Target, an actinomycete sulfotransferase family protein: MTDAAHGGRLIALWSAPRSRSTAFLRMMTQRGDVLVVHEPFSHVIDFGVAEVAGVEVTSEAALMARLLELAAERDVFFKDTTDFRYPDLLAGREFLARVTHTFIIREPAAAIASHAALNPRLTCAEVGIERLAEIHDHAVAAGAEPIVLDADDLVTAPAALVAAYCAAVGLDPRPDALEWAAGTLPAWERTARWHAATSETTGFVATATSYARTTDTDPVLAGFLAHHRPFYDRLHATRLRA

Starting minibinder, 72 residues: MEEDWKKYSYDLDALRKYFSELLFKGKASKEELIEILKAIAKYADDDPEVFKDPDTGKEYTAEEILKMVEKL

The two are predicted to dock like this:
Amino acid sequence: MTDAAHGGRLIALWSAPRSRSTAFLRMMTQRGDVLVVHEPFSHVIDFGVAEVAGVEVTSEAALMARLLELAAERDVFFKDTTDFRYPDLLAGREFLARVTHTFIIREPAAAIASHAALNPRLTCAEVGIERLAEIHDHAVAAGAEPIVLDADDLVTAPAALVAAYCAAVGLDPRPDALEWAAGTLPAWERTARWHAATSETTGFVATATSYARTTDTDPVLAGFLAHHRPFYDRLHATRLRA
Amino acid sequence: MEEDWKKYSYDLDALRKYFSELLFKGKASKEELIEILKAIAKYADDDPEVFKDPDTGKEYTAEEILKMVEKL
């Protein structure tokens, strides 16, 4: 039996790529009181299989059933990206209604530039903000009350915003989870040792990064920004305030 | 596409290390390297990304790595 309350909460963190969701996942893992599942929907789509607490699932339907099974016994948190569309999730009204949906968003010009620096073939759909809004709207239609976090606000006032998030999703605040002890990393976060600028960080950090391709310098990326900004603005207007 | 990198998708330290081995040892196609970079972009959601040559220890930015891959 874990130290987490037996409550059956199933919390999703949805994000477009490059929206600081991995830092949030690291914080949730540091808590120690929830089962954390990394990218199970996108693993099913990308690889045909996701491993969820020792069990392999090979479809969205099997994944949703596995997550509900785990949540019956303990609090579960999962993070996923929206560079893919998840049609069975979107059609899964009962699952959508059961999940506490949370969303992390980032200013889209910054997210697009960061993404293009690693993906030379980035498409408009892969930016993922439109698909993020789609999940949000299906969750609302299923009767959920989604929570939206602004990643830029999180960098500015992490303790206050995380406390508000925990209250909103029914978790105890754990302010020590905002810092990681040096050298202590979960297996899925070991790449922090290759981030020379961030290998010593213990929380949410603003980093100044300059990219050659940006939405100001590249008309293709400017087009992606124009497409996604209305979706971002709508979500941003509903963001959780500390 | 080659399946070997997919098993590292949940261990991003291992994924970057595997990518660096493939790139710096000349063991993968341009297309495979691009697919791995796409995975790093979406699963490792932190800025900045840093890559390391396994033989020399020299570190490279994402922009430098992408330029190297594009030239293959």

The binder's third helix and the loop after it sit against target residues Arg18 to Thr22, His43 and Leu118, while its first helix covers target Phe47. Every structure and effect here is computed, with no binding measurements involved. Mutations always belong to the binder and are made on the current lead, the best design so far.

## Variant 1

Problem: Do serine in place of Asp45, tyrosine in place of Asp47 and isoleucine in place of Glu70 weaken or strengthen predicted binding?

Solution: They weaken it. Tyr47 gives up the aspartate's salt bridges to target Arg18 and Arg106 and hydrogen bonds to target Ser114 and Tyr211. Ser45 loses most hydrogen bonds to the target's Arg18–Ser21 loop, while Ile70 still touches target Pro120. Removing negative charge near arginines is a plausible cause.

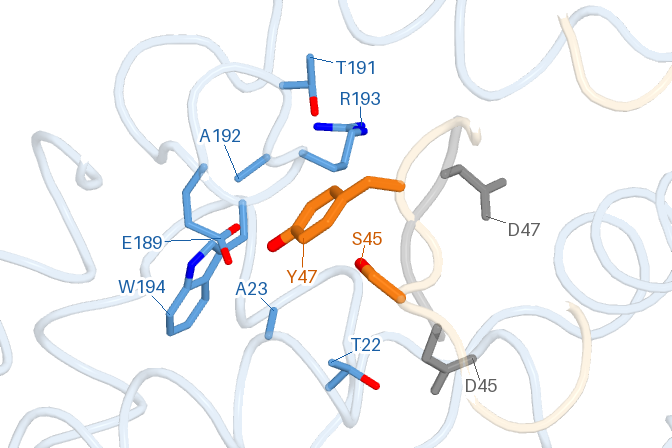
Serine and tyrosine in place of Asp45 and Asp47 near target Thr22 and Ala23, with old side chains gray, new ones orange and target residues blue. In every panel, a dashed line is a polar contact in that particular model; some don't hold up in repeat predictions, and the text doesn't count them.

## Variant 2

Problem: Would glutamate in place of Asp13 be worth keeping?

Solution: Not especially; predicted binding barely changes. The longer side chain in helix 2 loses contact with target Arg190, which apparently contributes little.

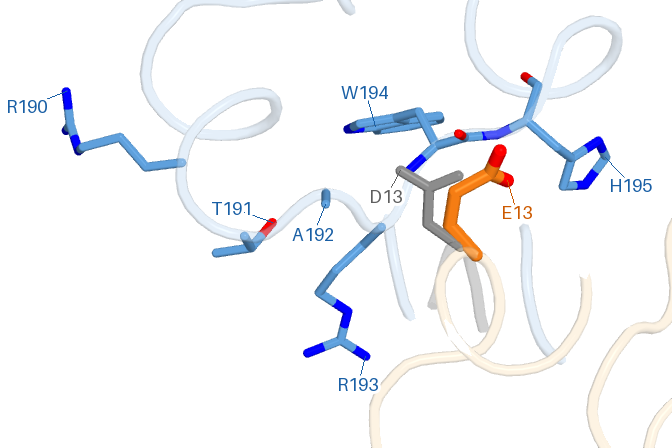
Glutamate in place of Asp13, with target Arg190 to His195.

## Variant 3

Problem: Does isoleucine in place of Asp13 compromise recognition?

Solution: No, modelled recognition is essentially unaffected. Contact with target Arg190 goes again, as does binder Ser9's hydrogen bond to target His43. Position 13 seems not to need a charge.

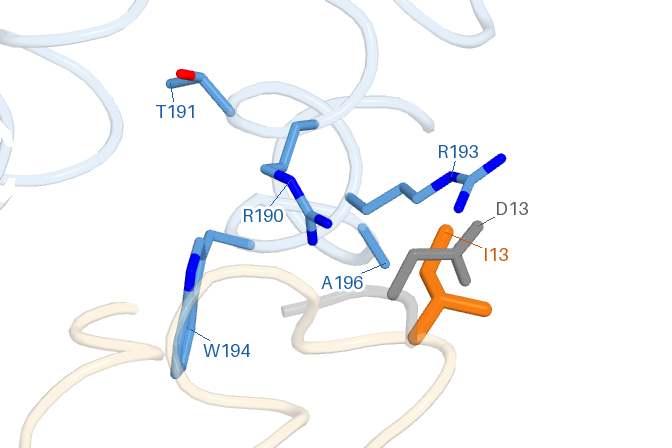
Isoleucine in place of Asp13, with target Arg190, Thr191 and Trp194.

## Variant 4

Problem: Do arginines in place of Ser9 and Phe51, with alanine in place of Val50, weaken or strengthen predicted binding?

Solution: They weaken it greatly, leaving no reliable placement for the binder. In the current lead, Ser9 meets target His43 and Phe47, Val50 grazes target Trp194, and Phe51 rests on target Leu118. Long, charged arginines may fit poorly against these largely nonpolar surfaces.

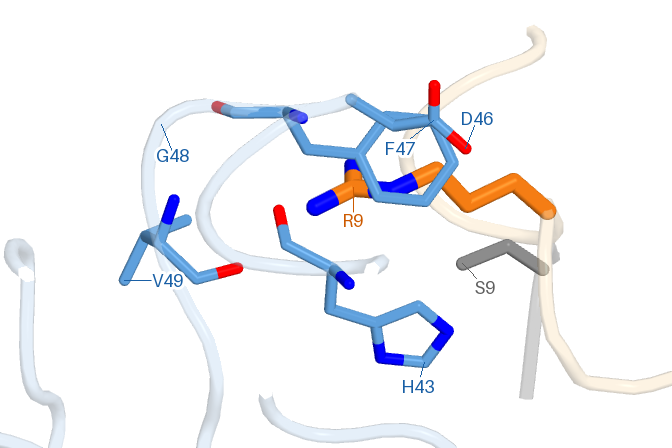
Arginine in place of Ser9 near target His43 and Phe47, with the variant overlaid on the earlier pose.

## Variant 5

Problem: Would tryptophan in place of Glu63 be worth keeping?

Solution: No, predicted binding declines. Glutamate in helix 4 only brushes target Ser210 and Ala212. Tryptophan presses on that alanine, but binder Glu70 leaves target Pro120, so the bulky ring may nudge the helix aside.

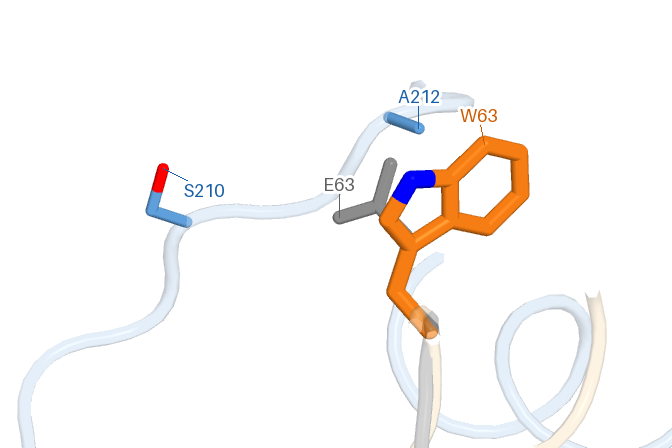
Tryptophan in place of Glu63, with target Ser210 and Ala212.

## Variant 6

Problem: Does methionine in place of Asp45 compromise recognition?

Solution: No, predicted recognition holds. Of the aspartate's network with target Arg18 to Ser21, only a backbone hydrogen bond to Arg18 survives. That network looks dispensable, which points suspicion in variant 1 toward the loss of binder Asp47, without proving it.

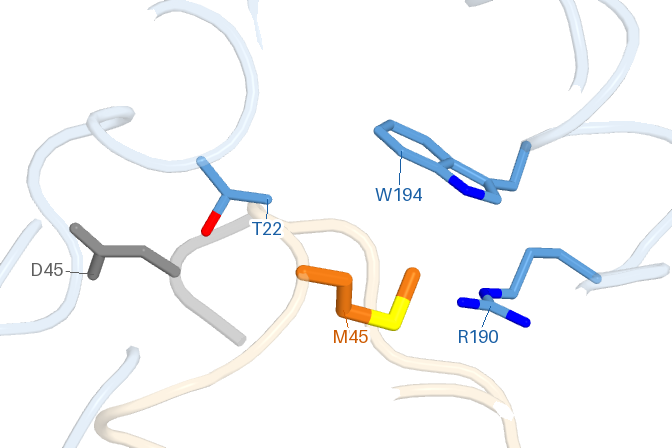
Methionine in place of Asp45 near target Thr22, Arg190 and Trp194, with the old binder overlaid on the new pose.

## Variant 7

Problem: Does leucine in place of Tyr10 weaken or strengthen predicted binding?

Solution: Neither; it is steady. Both side chains lie against target His43, so this loop contact seems not to require an aromatic ring.

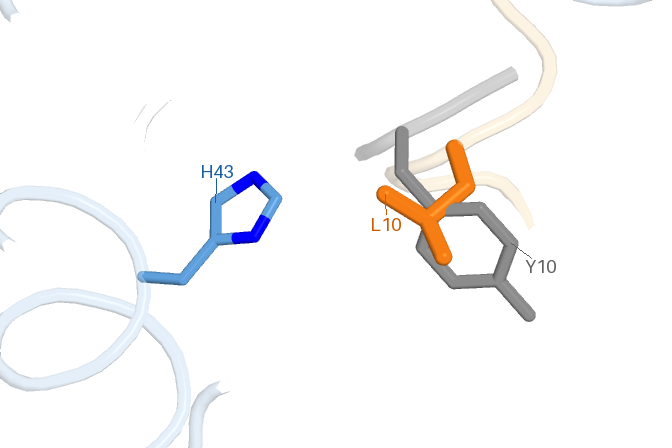
Leucine in place of Tyr10, with target His43.

## Variant 8

Problem: Would tyrosine in place of Lys38, threonine in place of Glu49 and methionine in place of Val50 be worth keeping?

Solution: No, computed binding falls. Tyr38 still touches target Asn119 but loses the salt bridge to target Glu126. Thr49 trades a salt bridge with target Arg18 for a hydrogen bond, and Met50 finds no lasting partner. Binder Leu37 also leaves target Leu118. The lost charge pairs may explain the decline.

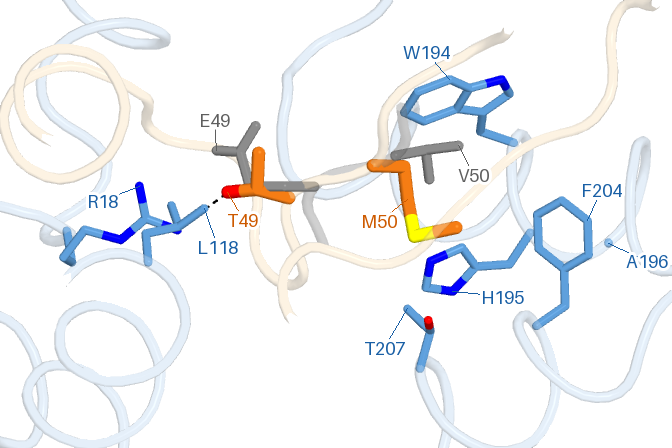
Threonine and methionine in place of Glu49 and Val50, with target Arg18, Leu118 and Trp194.

## Variant 9

Problem: Does glycine in place of Pro48 compromise recognition?

Solution: No, predicted recognition improves, and this becomes the current lead. Proline only skims target His195, Thr207 and Thr209, and glycine makes no stable contact. Elsewhere, binder Lys42 exchanges contacts with target Pro17 and Asp46 for hydrogen bonds to target Ser42 and Thr81. A freer loop may let the neighbouring helix settle better.

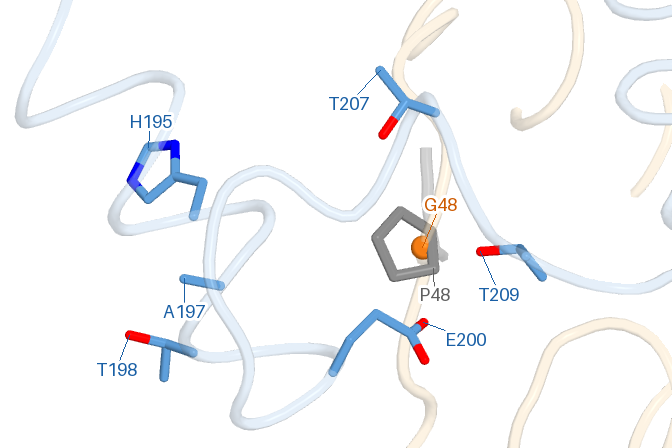
Glycine in place of Pro48, with target His195, Thr207 and Thr209.

## Variant 10

Problem: Do serines in place of Leu12 and Ala44, with aspartate in place of Glu63, weaken or strengthen predicted binding?

Solution: They strengthen it, and all three join Gly48 in the current lead. Ser12 now grazes target Arg26, and Ser44 keeps a backbone hydrogen bond to target Thr22. Asp63 contacts target Tyr211 and Ala212, hydrogen bonding to the latter's backbone, just as Glu63 does in the preceding lead. These small changes do not explain the gain or single out a mutation.

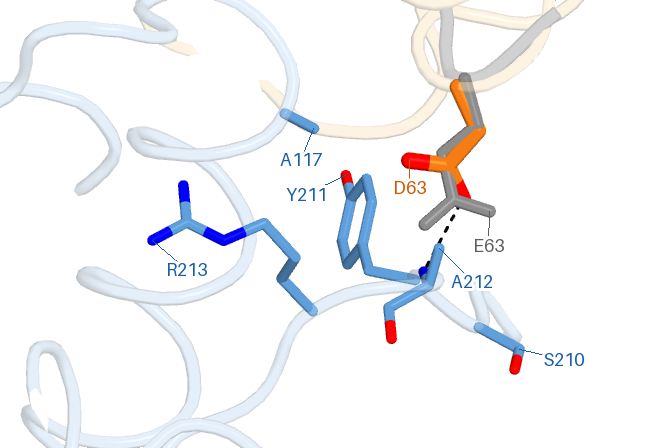
Aspartate in place of Glu63, with target Tyr211 and Ala212.

## Variant 11

Problem: Would serine in place of Met1, aspartate in place of Glu3 and glutamate in place of Asp13 be worth keeping?

Solution: Not especially; expected binding hardly moves. Positions 1 and 3 lack stable target contacts either way. Position 13 moves from target Glu189 to a hydrogen bond with target Trp188, without evident benefit.

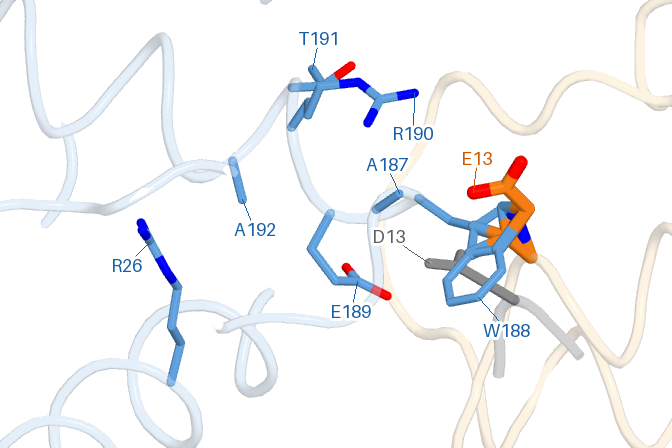
Glutamate in place of Asp13, with target Trp188 and Glu189.

## Variant 12

Problem: Do tryptophan in place of Tyr10, arginine in place of Lys38 and lysine in place of Ala41 compromise recognition?

Solution: Yes, predicted recognition suffers severely. The binder shifts: Trp10 loses the tyrosine's contacts with target His43 and Glu51, and Arg38 pairs with target Asp46 instead of Glu126. Lys41 reaches target His115, bringing bulk and positive charge beside target Arg18. Crowding there could displace helix 3, though any of the mutations may contribute.

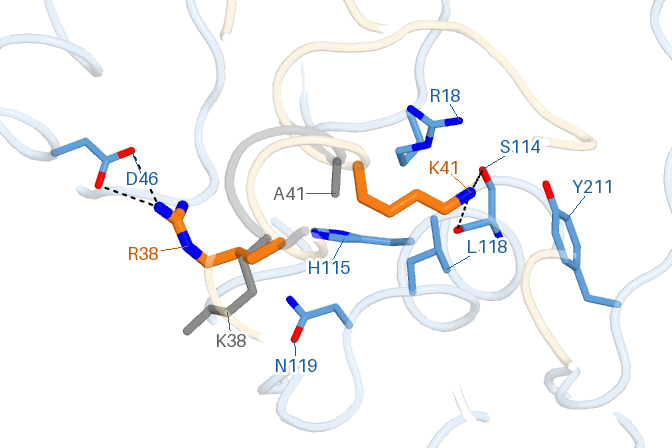
Lysine and arginine in place of Ala41 and Lys38, with target Arg18, Asp46 and His115.

## Variant 13

Problem: Do valine in place of Ser9, glutamate in place of Asp13 and leucine in place of Glu70 weaken or strengthen predicted binding?

Solution: Neither; it stays level. Val9 loses the hydrogen bond to target His43 but nestles against it and target Phe47, so a compact side chain seems sufficient. Glu13 only brushes target Arg193 and Trp194, while Leu70 leans on target Pro120.

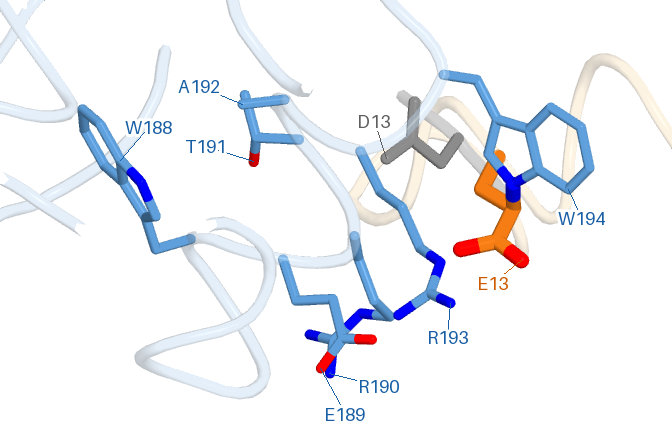
Glutamate in place of Asp13, with target Glu189, Arg193 and Trp194.

## Variant 14

Problem: Would aspartate in place of Glu2, leucine in place of Ala41 and glutamine in place of Glu49 be worth keeping?

Solution: No, predicted binding drops sharply, and no dependable pose emerges. In the current lead, Glu2 is peripheral, Ala41 fits against target Arg18 and Leu118, and Glu49 pairs with that arginine. Crowding at 41 and lost charge at 49 are both suspects, echoing variants 12 and 8.

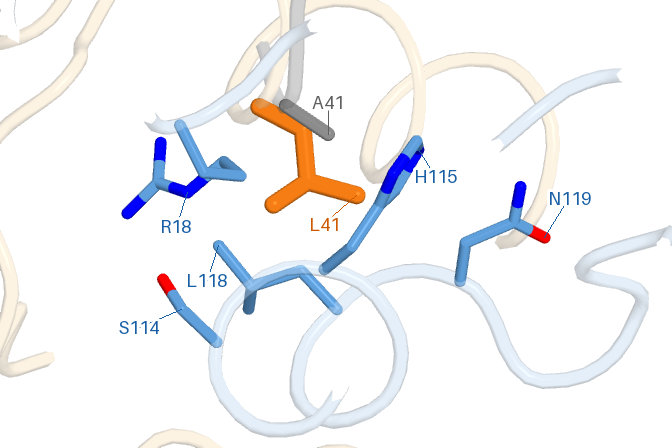
Leucine in place of Ala41, with target Arg18, His115 and Leu118.

## Variant 15

Problem: Do glutamates in place of Asp13 and Lys71, with isoleucine in place of Lys52, compromise recognition?

Solution: No, modelled recognition is much the same. Glu13 and Ile52 both reach target Trp194, Glu71 stays clear of the target, and binder Tyr10 loses its hydrogen bond to target Glu51. The added packing brings no net gain.

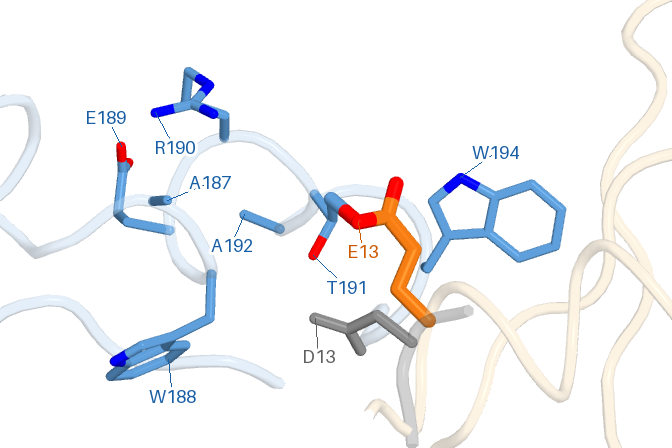
Glutamate in place of Asp13, with target Glu189 and Trp194.

## What this target wants

The best design is variant 10, which carries Ser12, Ser44, Gly48 and Asp63 and is predicted to bind far better than the start.

Final sequence: MEEDWKKYSYDSDALRKYFSELLFKGKASKEELIEILKAIAKYSDDDGEVFKDPDTGKEYTADEILKMVEKL

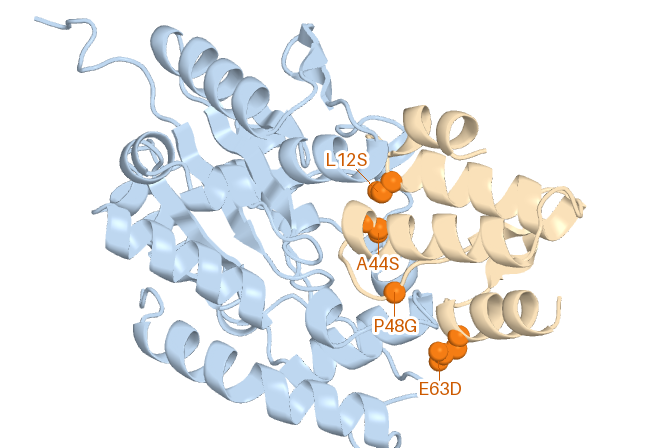
The final complex, with the target pale blue, the binder pale orange and side chains that differ from the start as orange spheres.

The predictions favor an acidic binder loop, with Asp47 facing target Arg106, Ser114 and Tyr211, and Glu49 facing target Arg18. They favor glycine over proline between the two. In helix 3, they support a small Ala41 and keeping Lys38 paired with target Glu126, although these positions, like 47 and 49, change only alongside others. Binder Lys42 and Tyr43 make further polar contacts, and binder Leu37, Phe51 and Ala62 surround target Leu118.

Compact side chains appear to suit binder position 9 and short acidic ones position 63, while positions 13 and 45 tolerate substitution. The predictions argue against tryptophan at 63 and, more tentatively, against bulk at 41, arginines at 9 and 51, and removing the charges at 47 and 49.